The starting design is a helical minibinder of 63 residues, set against a YceI family protein from Nevskiaceae.

Target: MKLLLAALLSLSTLTAQAAPRTLDPTRSEITFSVKQMGVAVDGRFKRFEAQLAFDAAKPETSSAAITVDIASVDAGSDEADSTALERAWLDKAGFPKALFKSSSVRALGAGKYEAKGLLTIKGRPREITVPFTATEQAGGATLLSGQISIRRTDFGIGGGEWNEGDLVANEVPVKFKLMLAPAR

Starting binder: SQEEIAEKFKEEMRKLSKKLGLSEEVLQEMIRELEEKKDKFGENDSLAAHYAFKILEKHLKAQ

Backbone model:
């Protein structure tokens, strides 16, 4: 009896999830840089939502589901925004959201972590590894920050004559800062 | 400045024209078209990059 109860309790602790944390959108950002005709052009997405659970003591119980509103792109001008939303590029009309959904989170030590998960842009899923840091903030907030590089051609962004990367680079650095409100 | 931004993209156009084998006539046409947009992009690098990209795209499709 006691050994069976202990085995059941041990099994249920393996499935425990970190408590949800609320994203503070006013202190969070997702930015990118695209090299276009040899010039770095910076951009960002102004609207995104997140379902986040993060536990520094038990990072493997953590999870993230992030949804980015493609229509919120700011590429530095109305003209650049309009081009970025076209079918050949991000195709807002066909694919209005980009998605990241984590599958695992682990500690790397010294406040560093790694999330693995599926990034879907333009309806194309790619498994990615996301290094990030977690920094405690005043008032009990937590800042998650990191950078990845994506290949736009993996997602069908600007294909055809643009695949060579001469006019628009294939590698796109993406940076993020996600401010988690204090746990309640 | 507006002039510095315009010269930056003209130089990129020269480099790409040489690499892609575009004629001197096409290059000078692209440069003139970028100059015509100079007041529209001003000191906005993103908008200047956009116009330079569209000008080059037009001439590449015409080849």
């Amino acid at each position: 009896m006691k050994l069976l109860l202990a085995a059941l309790l041990s099994l249920s602790t393996l499935t425990a999830q970190a408590a949800p944390r609320t994203l503070d959108p006013t202190r969070s950002e997702i930015t990118f840089s695209v090299k276009q005709m040899g010039v770095a052009v910076d951009g960002r997405f102004k609207r995104f939502e997140a379902q986040l659970a993060f536990d520094a003591a038990k990072p493997e119980t953590s999870s993230a589901a992030i949804t980015v509103d493609i229509a919120s792109v700011d590429a530095g001008s109305d003209e650049a925004d309009s081009t970025a939303l076209e079918r050949a590029w991000l195709d807002k009309a066909g694919f209005p959201k980009a998605l990241f959904k984590s599958s695992s989170v682990r500690a790397l030590g010294a406040g560093k972590y790694e999330a693995k998960g599926l990034l879907t842009i333009k309806g194309r899923p790619r498994e990615i590894t996301v290094p990030f840091t977690a920094t405690e903030q005043a008032g009990g907030a937590t800042l998650l920050s990191g950078q990845i590089s994506i290949r736009r051609t993996d997602f069908g962004i600007g294909g055809g004559e643009w695949n060579e990367g001469d006019l628009v680079a294939n590698e796109v650095p993406v940076k993020f800062k996600l401010m988690l409100a204090p746990a309640r | 400045s507006q002039e510095e931004i315009a010269e930056k993209f003209k130089e990129e156009m020269r480099k790409l024209s040489k690499k892609l084998g575009l004629s001197e006539e096409v290059l000078q046409e692209m440069i003139r078209e970028l100059e015509e947009k100079k007041d529209k992009f001003g000191e906005n690098d993103s908008l200047a990059a956009h116009y330079a990209f569209k000008i080059l795209e037009k001439h590449l499709k015409a080849q």

On the binder's first helix, Lys8 and Phe9 rest on target Val39, Glu12 and Leu16 meet target Met37, and Lys19 pairs with target Asp166. On its third helix, His50 lies against target Glu79, and Phe53 against target Trp162, Leu167 and Val168.

All structures and effects here come from computation, not experiment. Each mutant is compared with its parent, the best design so far, and only mutants that improve on it are carried forward.

## Mutant 1

Problem: Is p.Leu16Met/p.Ala49Arg a poorer binder than the parent?

Solution: Yes, it is predicted to be poorer. In the parent, Leu16 touches target Met37, and Ala49 grazes target Gln36 and Val41. Arginine may be too bulky there, but the mutant cannot be placed reliably, so the cause is uncertain.

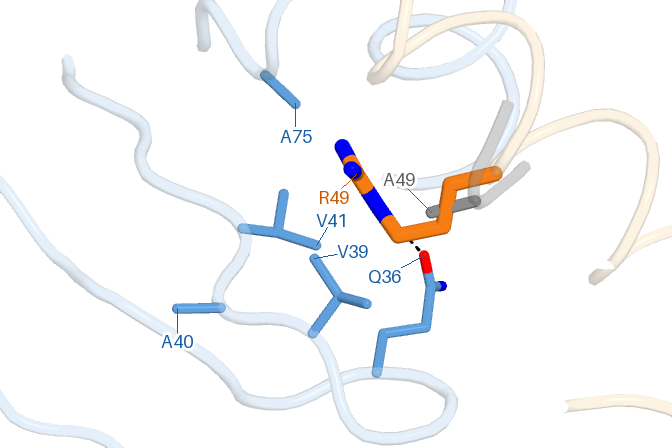
Binder p.Ala49Arg, with the old side chain gray, the new one orange, and target residues including Gln36, Val39 and Val41 blue. Here and below, any dashes link polar atoms that lie close in one sampled model; a bond that most other predictions lack is treated as absent in the text.

## Mutant 2

Problem: Would dropping p.Asn44Met/p.Lys61Asn mean missing a better binder?

Solution: No, predicted binding declines. Binder Asn44 hydrogen-bonds to the backbone of target Gly76, while binder Lys61 only brushes target Glu161. Methionine would probably forfeit that bond, though no dependable model of the mutant confirms this.

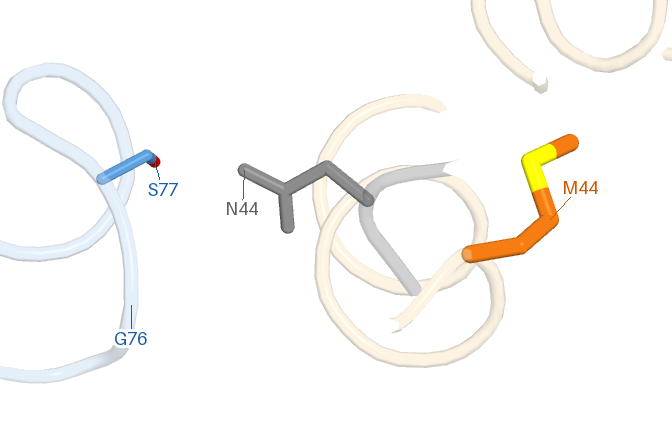
Binder p.Asn44Met beside target Gly76 and Ser77.

## Mutant 3

Problem: Could p.Glu57Phe/p.Lys61His boost affinity?

Solution: No, predicted binding stays level. Binder Phe57 removes a negative charge near target Glu161 and touches target Trp89 as well as Trp162, which binder His61 skims. These seemingly favorable contacts do not explain the flat result.

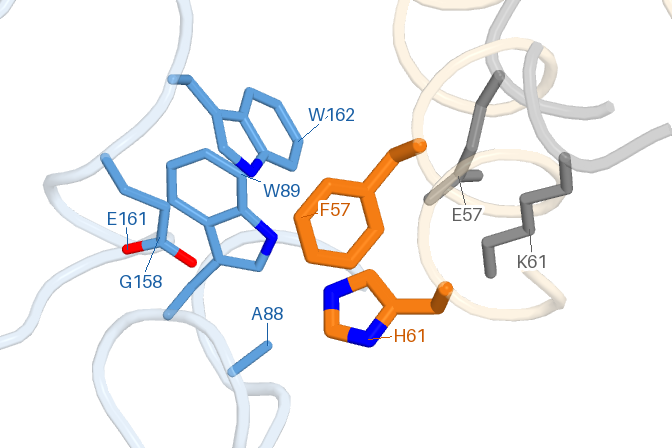
Binder p.Glu57Phe/p.Lys61His near target Trp89, Glu161 and Trp162.

## Mutant 4

Problem: Does binding rise after p.Leu20Lys/p.Asp45Glu?

Solution: Yes, computed binding rises, and this becomes the parent. Neither old residue has a steady partner. Now binder Lys20 forms salt bridges with target Glu164 and Asp166, and the longer Glu45 reaches target Val39. Lysine plausibly suits this acidic stretch, although either mutation could supply the gain.

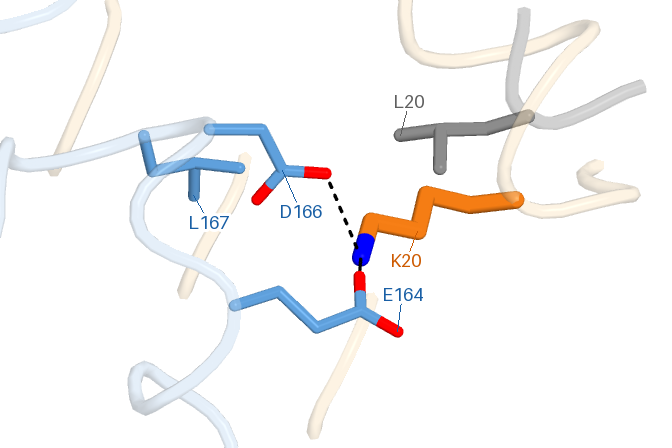
Binder p.Leu20Lys with target Glu164, Asp166 and Leu167.

## Mutant 5

Problem: True or false: p.Leu56Gln/p.Glu57Arg weakens binding?

Solution: True, modelled binding weakens. Binder positions 56 and 57 still touch target Met37 and Trp162, respectively, but binder Leu16 loses Met37. Polar Gln56 may be ill suited to its greasy neighbors, target Met37 and Leu167, though its effect is not isolated.

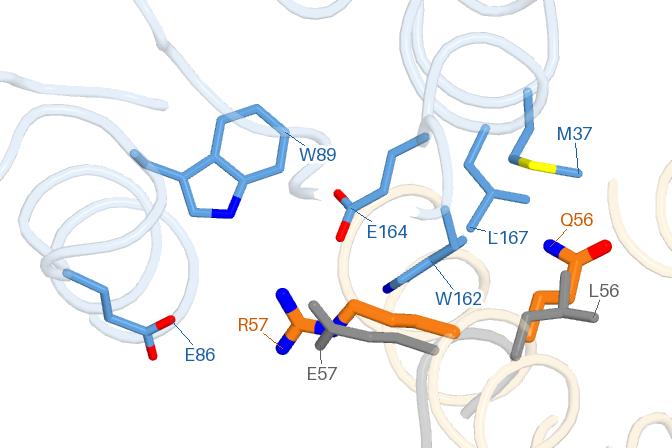
Binder p.Leu56Gln/p.Glu57Arg near target Met37, Trp162 and Leu167.

## Mutant 6

Problem: What is the expected affinity change for p.Leu16Phe/p.Phe53Asp?

Solution: A predicted decrease. The parent's Phe53 nestles among target Gln36, Trp89, Leu167 and Val168, whereas aspartate keeps only Gln36, with a hydrogen bond. Binder position 16 also loses target Met37 and Asp166. One polar bond probably cannot repay so much lost packing.

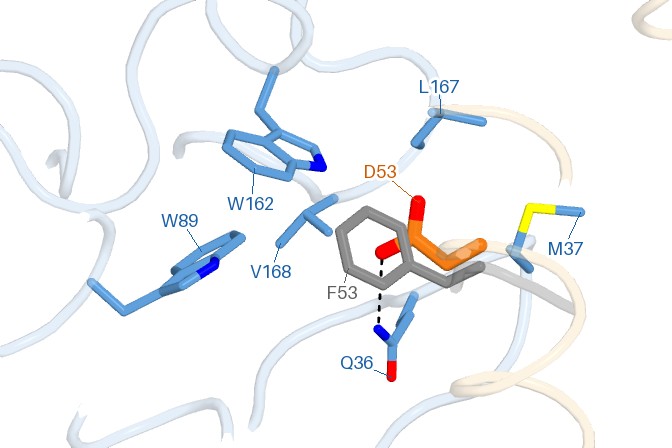
Binder p.Phe53Asp among target Gln36, Trp89, Leu167 and Val168.

## Mutant 7

Problem: Is p.Glu12Arg/p.His50Phe a poorer binder than the parent?

Solution: No, it is predicted to bind better and becomes the parent. Where binder Glu12 hardly reaches target Met37, arginine hydrogen-bonds to its backbone and lies along Met37 and Gly38. Binder Phe50 gives up histidine's hydrogen bonds but still covers target Glu79, Ala80 and Thr83, and adds Gln36. Both mutations may contribute.

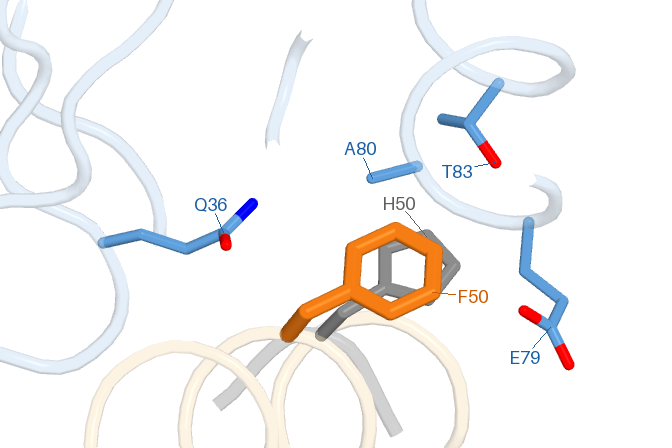
Binder p.His50Phe against target Gln36, Glu79, Ala80 and Thr83.

## Mutant 8

Problem: Suppose we set aside p.Leu22Phe/p.Phe50His. Do we miss a better binder?

Solution: No, computed binding declines. Binder position 22 has no lasting target contact either way. His50 regains a hydrogen bond to target Thr83 but loses Gln36, and binder Lys54 loses its own bond to Thr83. This suggests that the patch prefers a nonpolar partner.

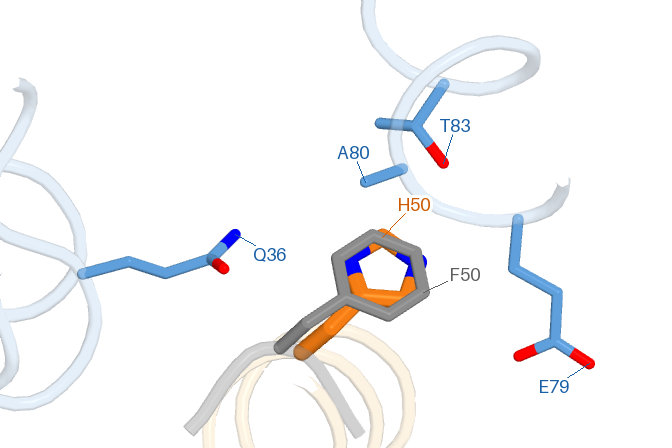
Binder p.Phe50His against target Gln36, Glu79, Ala80 and Thr83.

## Mutant 9

Problem: Could p.Arg12Lys/p.Phe50Leu strengthen binding?

Solution: No, it is expected to stay level. Binder Lys12 touches target Met37 without the backbone bond, Leu50 still covers target Glu79, Ala80 and Thr83, and binder Lys54 gains a salt bridge to target Glu86. An aromatic ring at position 50 seems dispensable here.

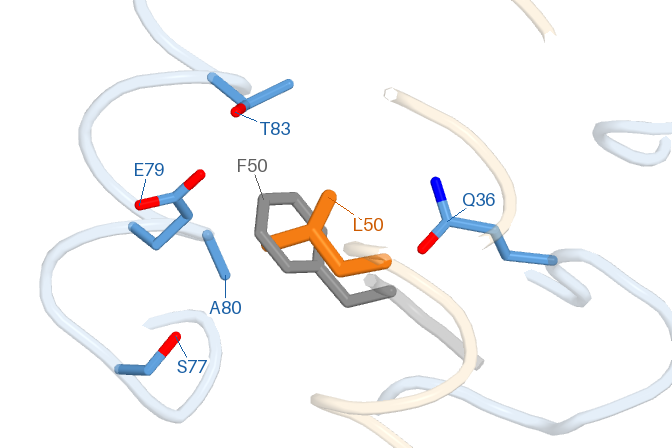
Binder p.Phe50Leu beside target Glu79, Ala80 and Thr83.

## Mutant 10

Problem: Does binding rise after p.Phe50Ala/p.Lys54Glu?

Solution: No, predicted binding falls sharply. Binder Ala50 touches only target Val41, leaving binder Glu54 against target Glu79, Ala80 and Thr83. Binder Glu57 also comes close to target Glu86. Lost nonpolar cover and crowded negative charges may both hurt.

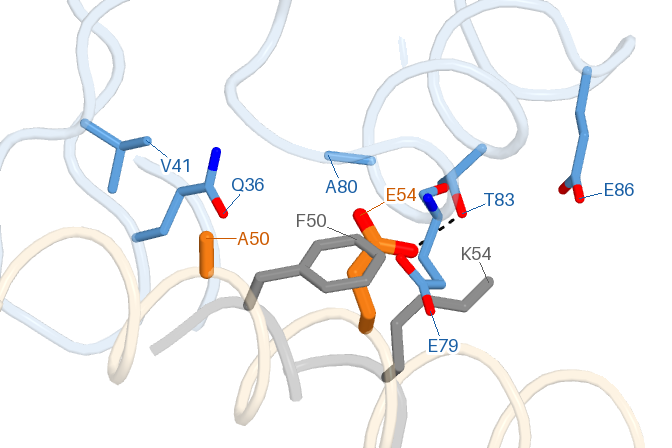
Binder p.Phe50Ala/p.Lys54Glu near target Val41, Glu79, Thr83 and Glu86.

## Mutant 11

Problem: True or false: p.Leu16Gln/p.Phe53Val makes a weaker binder?

Solution: True, according to the prediction. Binder Val53 retains only target Met37, and Gln16 only target Leu167. Valine is probably too short to replace the ring, and glutamine may be too polar to replace leucine.

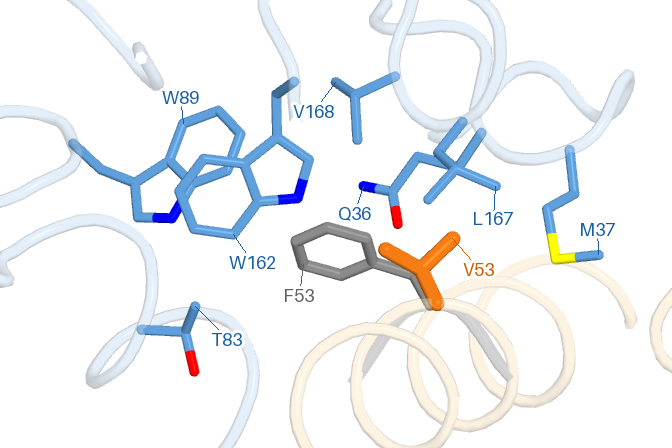
Binder p.Phe53Val among target Met37, Trp89, Leu167 and Val168.

## Mutant 12

Problem: What affinity change should we expect from p.Arg12Tyr/p.Phe53Trp?

Solution: A large predicted decrease. Binder Tyr12 bonds to the target backbone at Asp166 instead of Met37. Trp53 keeps phenylalanine's partners and adds target Thr83, which loses its bond to binder Lys54. The bigger ring may disturb its neighbors, but the contacts hardly account for so large a fall.

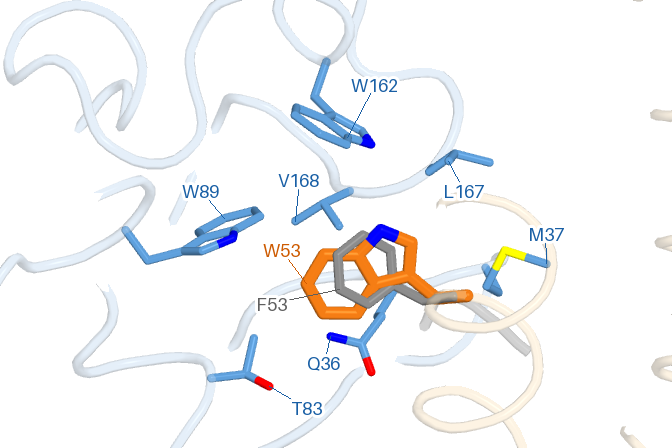
Binder p.Phe53Trp among target Met37, Thr83, Trp89 and Leu167.

## Mutant 13

Problem: Is p.Ala6Lys/p.Ser46Ala a poorer binder than the parent?

Solution: No, it is computed to be about equivalent. Binder position 6 makes no steady contact, and position 46 rests on target Val41 as either serine or alanine. The hydroxyl apparently adds little.

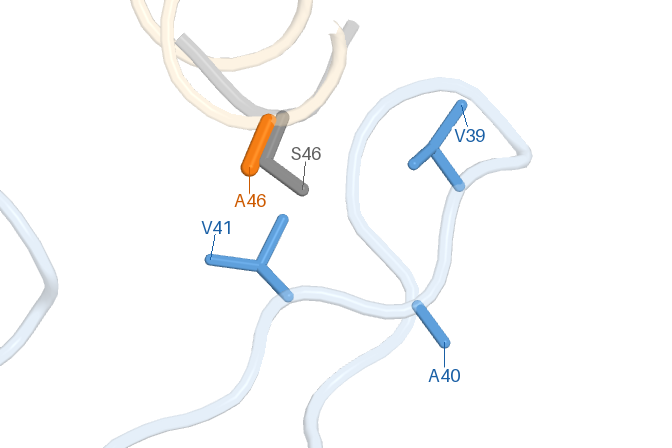
Binder p.Ser46Ala beside target Val39, Ala40 and Val41.

## Mutant 14

Problem: Would leaving out p.Phe9Gln/p.Leu56Met cost us a better binder?

Solution: Yes, it is predicted to bind far better and becomes the parent. Binder Gln9 trades packing against target Met37 and Val39 for a hydrogen bond to the Met37 backbone. Binder Met56 touches Met37, as leucine does. The new bond and a more flexible nonpolar side chain may both help, but their effects cannot be separated.

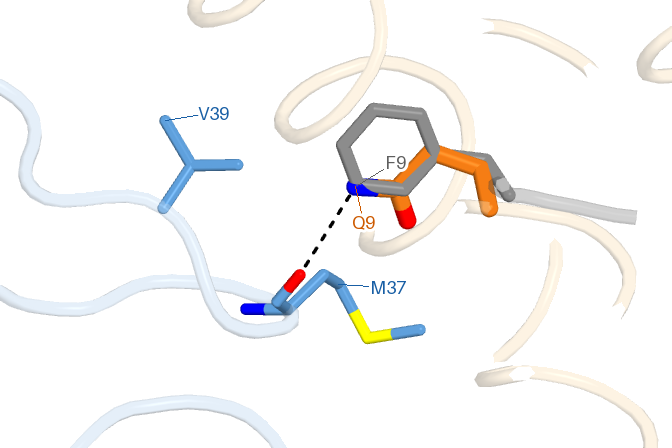
Binder p.Phe9Gln beside target Met37 and Val39.

## Mutant 15

Problem: Could p.Arg12Leu/p.Met13Arg boost affinity?

Solution: No, modelled binding drops steeply. Binder Leu12 cannot make arginine's hydrogen bond to target Met37, and Arg13 loses methionine's faint contact there. Binder Gln9 and Leu16 also let go of Met37, suggesting that the hold on this whole loop loosens.

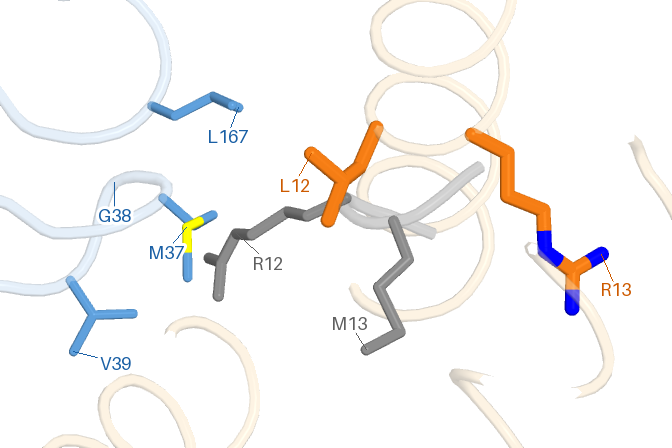
Binder p.Arg12Leu/p.Met13Arg near target Met37, Gly38, Val39 and Leu167.

## What the target wants

The best design is mutant 14, which carries p.Phe9Gln/p.Glu12Arg/p.Leu20Lys/p.Asp45Glu/p.His50Phe/p.Leu56Met. Its interface is modelled with confidence, and it is predicted to bind far better than the start.

Final binder: SQEEIAEKQKERMRKLSKKKGLSEEVLQEMIRELEEKKDKFGENESLAAFYAFKIMEKHLKAQ

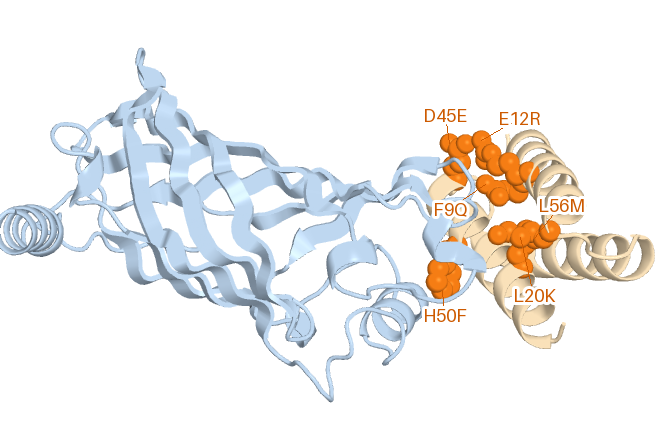
The final complex, with the target pale blue, the binder pale orange, and side chains that differ from the start as orange spheres.

The predictions favor a binder that holds target Met37 in two ways: hydrogen-bond donors such as Gln9 and Arg12 reach its backbone, while nonpolar Leu16, Ala52 and Met56 pack around it. They also favor phenylalanine at binder position 53, against target Trp89, Leu167 and Val168, and a sizeable nonpolar residue, phenylalanine or leucine, at position 50, over target Glu79, Ala80 and Thr83. Binder Lys19 and Lys20 complement the charge of target Asp166, and binder Glu45 is long enough to reach target Val39.

Because the mutations come in pairs, what to avoid is an inference. The poorer predicted binders include those with a smaller, charged or larger residue at position 53, alanine or histidine at 50, glutamine at 16 or 56, leucine or tyrosine at 12, or an added negative charge facing the acidic surface around target Glu79.